Substitutions in a minibinder against a SpoIIAA-like protein

Target, a SpoIIAA-like protein from Flavobacteriaceae (possibly one domain of it): MKIVDSTLADQIKDVYISDYGNFYFLDDVIISELDEGITYTWEEAKKVIEAAKAFYGPTINVSYVSNRINKYSVKPSDWLKFYRGNNRLNAYAVVTKSENSWFNALMEKLFSNVEIERFDNLYEAIDWAKRLSSANLAS
Starting binder, a minibinder of 82 residues: SPEEEYRRDNREAVESGRAELERLRERARSADPEERRELSGEALDLARSAALYGFQIDEGDPEARQLMELAEAAYELKNSLQ

The site on the target is a mostly greasy surface with polar edges. Helix residues P76, W79, L80, Y83, F103, M107 and L110 supply much of the nonpolar area, strand residues Y92, V94 and I116 add to it, and loop residues such as T39, K71, S73 and N100 offer charge or hydrogen bonds. The binder meets this surface with three helices. Helix 1 runs along the target's S73 and P76, helix 2 sits over the centre with F55 and Q56, and helix 3 reaches the target's W102, L106 and L110. Every structure and every binding effect described here is a computer prediction; nothing has been measured in a laboratory. Each variant below is compared with the current lead, the best design up to that point.

1. Problem: In the starting binder, R48 on helix 2 rests against the target's L110 and F111, and its side chain hydrogen-bonds to the backbone of L110. The variant carries R48K. Choose one label for R48K: beneficial, detrimental, or neutral. Solution: Neutral, by prediction, so the current lead stays as it is. K48 still lies against L110 and F111 but loses the hydrogen bond. The retained contact, with the positive charge also kept, may be enough to hold binding level.

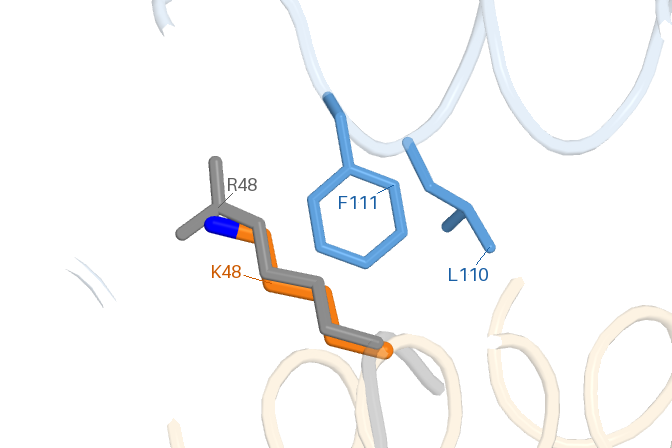
Close-up of R48K, with the old side chain gray, the new one orange and the target's L110 and F111 blue. These views use one predicted model apiece and draw its polar contacts as dashes; only those that persist from model to model count as bonds in the text.

2. Problem: Two substitutions arrive together, D9N on helix 1 and M68L on helix 3. D9 hydrogen-bonds to the target's S73 and also touches P76, while M68 sits against the target's W102. What does the pair do to binding? Solution: It is predicted to strengthen binding, and both substitutions are carried forward. N9 keeps S73 and P76 and adds a hydrogen bond to the target's T39, which binder residue E5 now reaches too. L68 moves its contact to the target's F103. An uncharged amide may suit this polar edge, but the two changes are not separated, so neither can claim the gain.

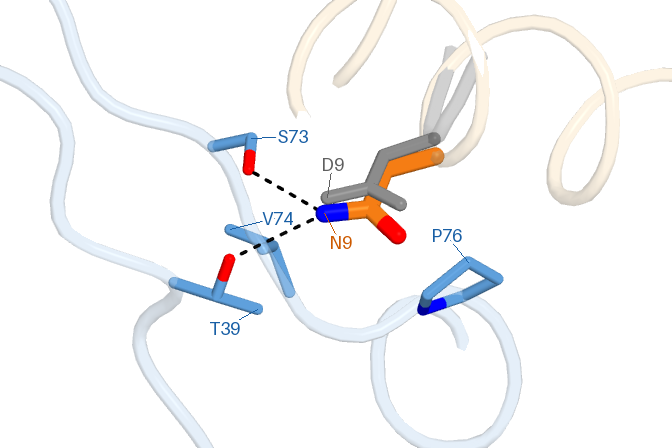
Close-up of D9N beside the target's T39, S73, V74 and P76.

3. Problem: E12 on helix 1 lies against the target's P76. The variant makes the substitution E12F, trading a charged side chain for an aromatic one. Does the E12F variant show enhanced affinity over the current lead? Solution: No, the predicted affinity is comparable, and the current lead stands. F12 also rests on P76, and binder residue L52 gains contact with the target's Y83 and M107, but S16 loses its hydrogen bond to the target's W79. These gains and losses may roughly cancel.

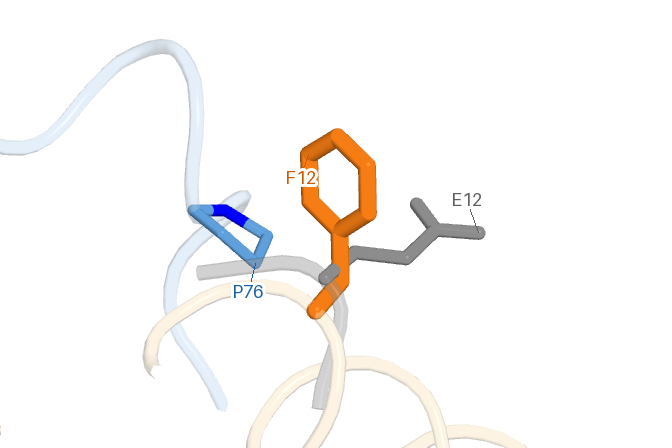
Close-up of E12F beside the target's P76.

4. Problem: The same position is cut back instead, with E12A removing most of the side chain that touches the target's P76. Could you give a verdict on E12A: a help, a hindrance, or neither for binding the target? Solution: Neither, according to the prediction, and the current lead is unchanged. A12 makes no lasting contact with the target. Since both a large ring and a small methyl group leave binding level here, the side chain at position 12 probably contributes little.

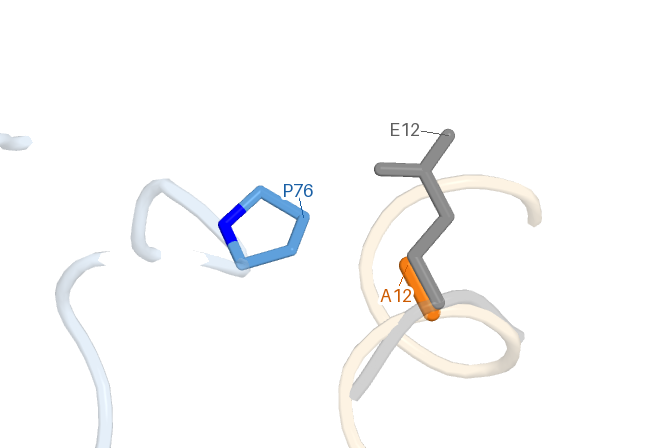
Close-up of E12A beside the target's P76.

5. Problem: R48 comes up again. In the current lead its side chain hydrogen-bonds to the target's Y83 and to the backbone of L110, and it lies against Y83, L110 and F111. R48M replaces it with an uncharged, nonpolar side chain. Is R48M best labelled beneficial, detrimental, or neutral? Solution: Neutral is the predicted label, and R48 remains in the current lead. M48 gives up the hydrogen bonds, keeps the three neighbours and adds the target's L80. As with lysine, nonpolar contact seems able to stand in for the lost polar ones.

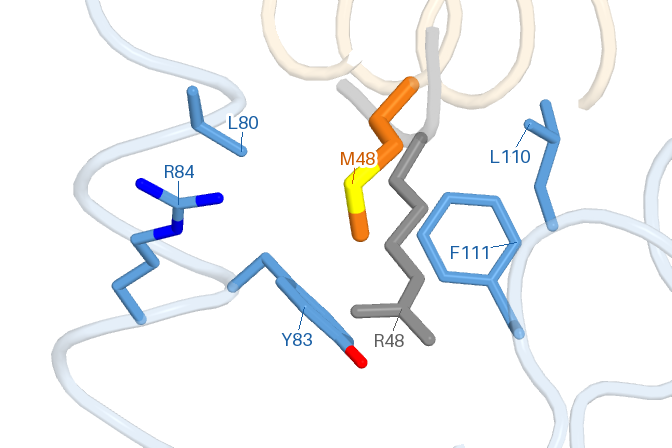
Close-up of R48M beside the target's L80, Y83, R84, L110 and F111.

6. Problem: L46 on helix 2 only grazes the target's W79 and L80. L46I keeps the side chain nonpolar and the same size but changes its branching. What does L46I do to binding? Solution: Nothing notable is expected; binding holds steady and L46 is kept. I46 has no lasting target contact, S16 loses its hydrogen bond to the target's W79, and L52 gains contact with Y83. With so little contact to lose at position 46, a level result is unsurprising.

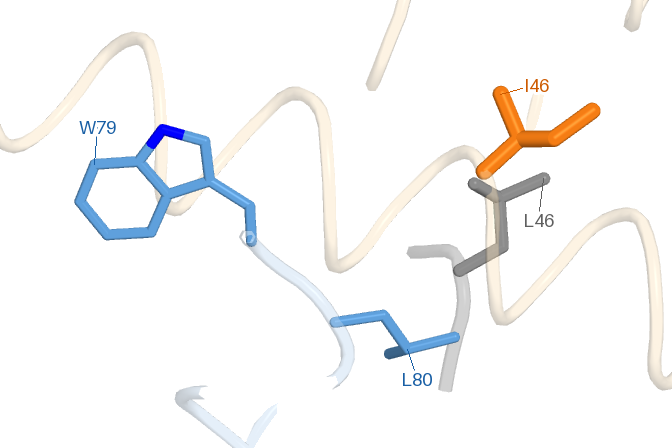
Close-up of L46I beside the target's W79 and L80.

7. Problem: S16 on helix 1 hydrogen-bonds to the target's W79. S16I swaps this small polar side chain for a larger nonpolar one. Does the S16I variant show enhanced affinity over the current lead? Solution: Yes, the predicted affinity is enhanced, and I16 joins the current lead. The hydrogen bond disappears, while I16 settles against the target's P76, and binder residues L52 and Y53 both gain contact with Y83. Added nonpolar contact probably outweighs the lost hydrogen bond on this greasy stretch.

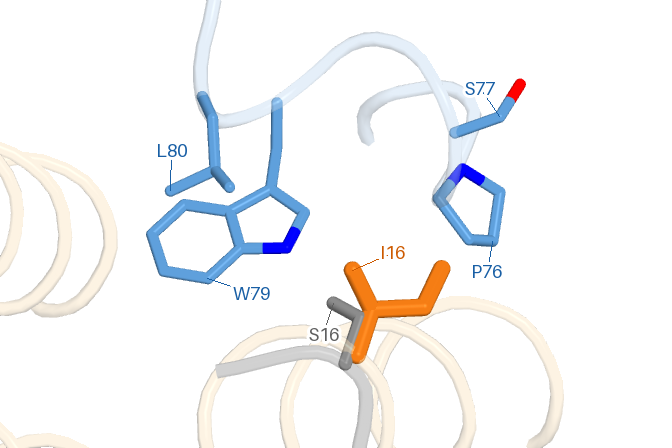
Close-up of S16I beside the target's P76, S77, W79 and L80.

8. Problem: S49 on helix 2 sits against the target's W79 and Y83. S49L puts a much bulkier nonpolar side chain in the same place. Is S49L a help, a hindrance, or neither for binding the target? Solution: A hindrance, the prediction says, so S49 stays. L49 touches W79, L80 and Y83, one more residue than before, yet binder residue Y53 loses its contact with Y83. The extra bulk may crowd its surroundings despite the larger contact.

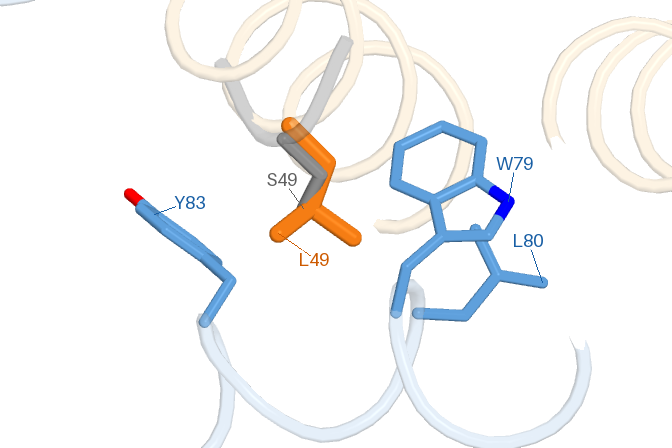
Close-up of S49L beside the target's W79, L80 and Y83.

9. Problem: Y75 on helix 3 lies against the target's K109 and L110. Y75R exchanges the aromatic ring for a long, positively charged side chain. Which label fits Y75R: beneficial, detrimental, or neutral? Solution: Neutral, as modelled, and Y75 remains in the current lead. R75 still touches K109 and L110, though its charge now sits near the like charge of K109. Elsewhere, binder residue E20 forms a salt bridge with the target's R84, which may help offset that repulsion.

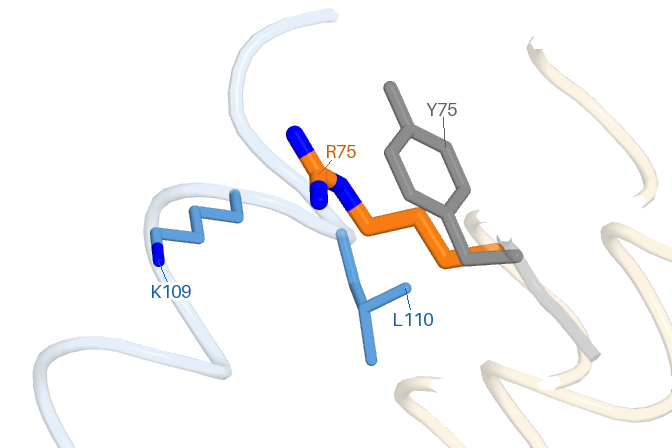
Close-up of Y75R beside the target's K109 and L110.

10. Problem: S49 is revisited, still lying against the target's W79 and Y83. S49G removes its side chain altogether. What does S49G do to binding? Solution: It strengthens binding, by prediction, and G49 is carried forward. The contact with W79 and Y83 shrinks to a light touch, so added contact cannot explain the gain. Set beside the poor result for leucine, it suggests that this tight spot prefers less bulk.

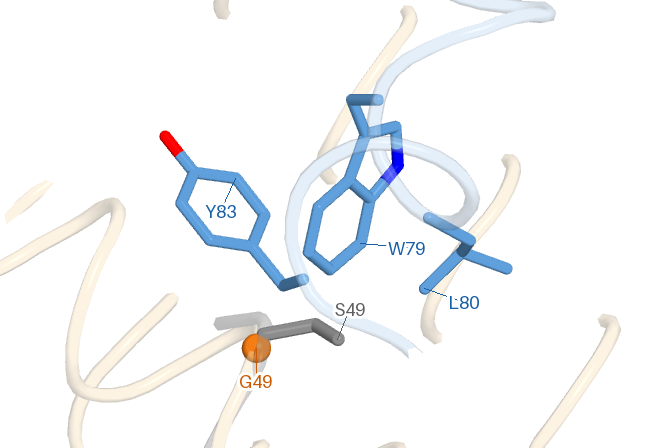
Close-up of S49G beside the target's W79, L80 and Y83.

11. Problem: Two substitutions come together, E20V on helix 1 and R65Q on helix 3. E20 rests on the target's L80 and forms a salt bridge with R84, while R65 lies against the target's W102. Does this double variant show enhanced affinity over the current lead? Solution: No, it is predicted to be comparable, and neither substitution is kept. V20 and Q65 only skim L80 and W102, and the salt bridge is gone, but binder residues L46 and L52 pick up nonpolar contacts with the target's L80, M107 and F111. Those may compensate, though the pair cannot show what each change does alone.

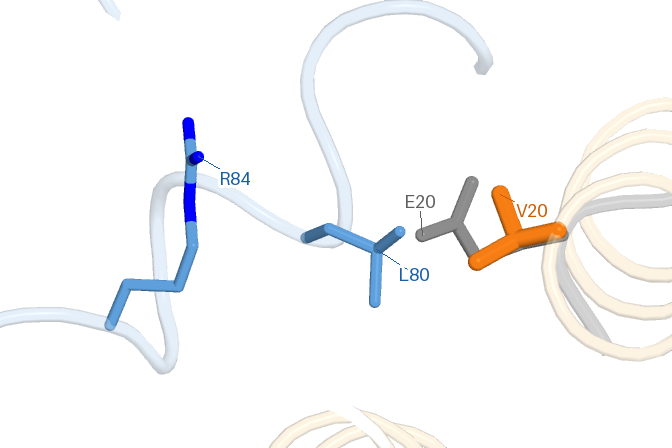
Close-up of E20V beside the target's L80 and R84.

12. Problem: Y6 on helix 1 lies across the target's K71, Y72 and S73. Y6N replaces its aromatic ring with a small polar side chain. What is the verdict on Y6N: a help, a hindrance, or neither? Solution: A severe hindrance, in the prediction, and Y6 stays. N6 hydrogen-bonds to S73 and still touches Y72, but contact with K71 is lost, as is that between binder residue F55 and the target's F103. One new hydrogen bond probably cannot replace the broad surface of the ring.

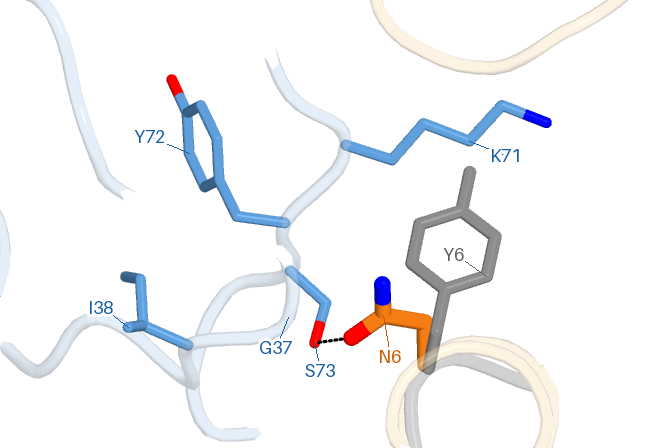
Close-up of Y6N beside the target's G37, I38, K71, Y72 and S73.

13. Problem: D58, in the loop after helix 2, rests against the target's S98. D58P replaces its charged side chain with proline's rigid ring. Choose one label for D58P: beneficial, detrimental, or neutral. Solution: Beneficial, as predicted, and P58 enters the current lead. It touches S98 just as D58 did, so the direct contact does not account for the gain. A stiffer loop is one possible reason.

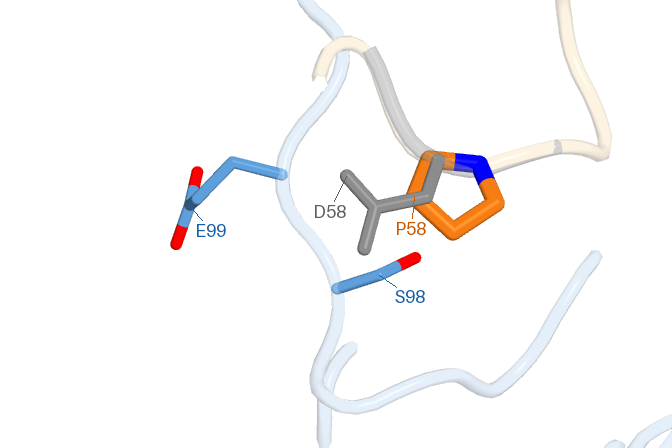
Close-up of D58P beside the target's S98 and E99.

14. Problem: N9Q and Q56G are made together. N9 hydrogen-bonds to the target's T39 and S73 and touches P76; Q56, on helix 2, hydrogen-bonds to R68 and Y92 and lies against both and V94. What does this pair do to binding? Solution: It is expected to weaken binding greatly, so both old residues are retained. Q9 keeps its hydrogen bonds, whereas G56 has no side chain to make any and merely brushes R68. The loss at position 56 is the likelier cause, but the pair does not prove it.

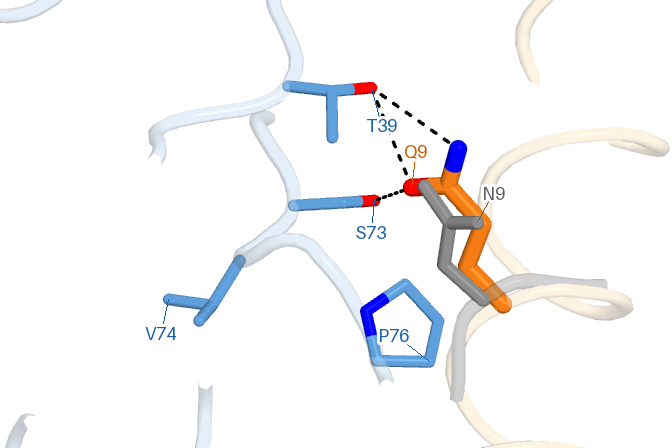
Close-up of N9Q beside the target's T39, S73, V74 and P76.

15. Problem: L68 on helix 3 rests against the target's F103. L68I keeps the size and nonpolar character but moves the branch point. Does the L68I variant show enhanced affinity over the current lead? Solution: No, its predicted affinity is diminished, and L68 stays. I68 turns to the target's W102 and L106, while binder residues A47 and R48 lose contact with L110. The side chain's shape seems to matter here, since size and polarity barely change.

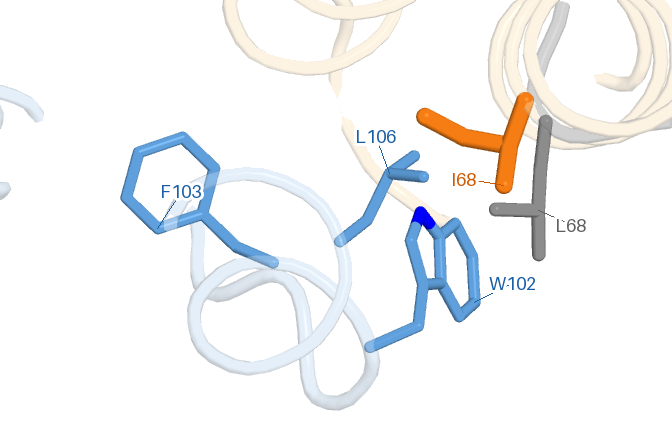
Close-up of L68I beside the target's W102, F103 and L106.

16. Problem: L52 on helix 2 lies among the target's Y83, Y92 and I116. L52W fills the position with a far larger aromatic side chain. Would L52W be a help, a hindrance, or neither for binding the target? Solution: A hindrance, by prediction, and L52 is kept. W52 holds all three neighbours and adds F82, but binder residue Y53 loses Y83 and F55 loses V94. The larger side chain may disturb its neighbours more than its own contact repays.

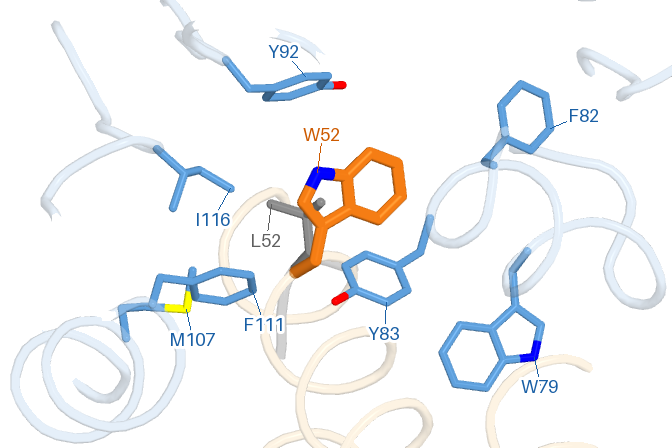
Close-up of L52W beside the target's W79, F82, Y83, Y92, M107, F111 and I116.

The best design is therefore the current lead after D58P, carrying D9N, M68L, S16I, S49G and D58P. It is predicted to bind far better than the starting binder, and its modelled interface is a confident one.

Best design: SPEEEYRRNNREAVEIGRAELERLRERARSADPEERRELSGEALDLARGAALYGFQIPEGDPEARQLLELAEAAYELKNSLQ

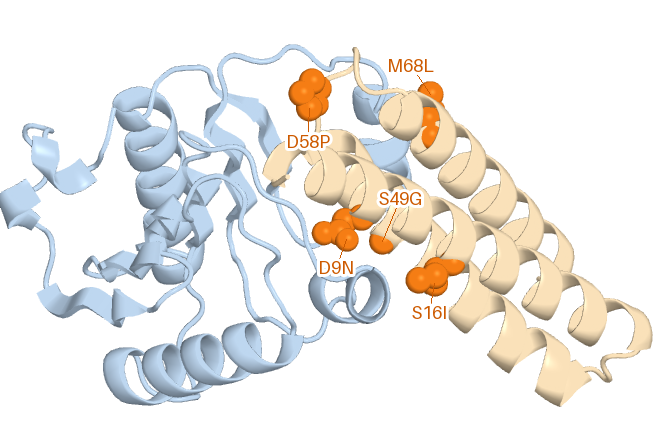
The whole complex of the best design, target pale blue and binder pale orange, with side chains that differ from the start shown as orange spheres.

What does this target want from a binder? The predictions favor an aromatic residue at position 6, where tyrosine covers the target's K71, Y72 and S73 and asparagine does badly. At position 16 they favor a nonpolar side chain against P76. In the centre, F55 fills the pocket around the target's V94, F103, M107 and I116, and L52 sits beside it; F55 is never varied, but tryptophan at 52 is too much. Q56 appears to supply valuable hydrogen bonds to R68 and Y92, although its loss is seen only together with N9Q. Position 9 suits a polar side chain that reaches T39 and S73, with asparagine's own share unproven.

Position 49 calls for almost no side chain, glycine being favored over serine and serine over leucine. At 68, leucine is favored over isoleucine, while its advantage over methionine is untested on its own. Proline is favored at 58 for reasons the contacts leave open. Positions 12, 46, 48 and 75 tolerate the changes tried, so they offer room for other design needs. The main things to avoid are bulk at 49 and 52 and the loss of the aromatic ring at 6; more contact alone does not guarantee a better prediction.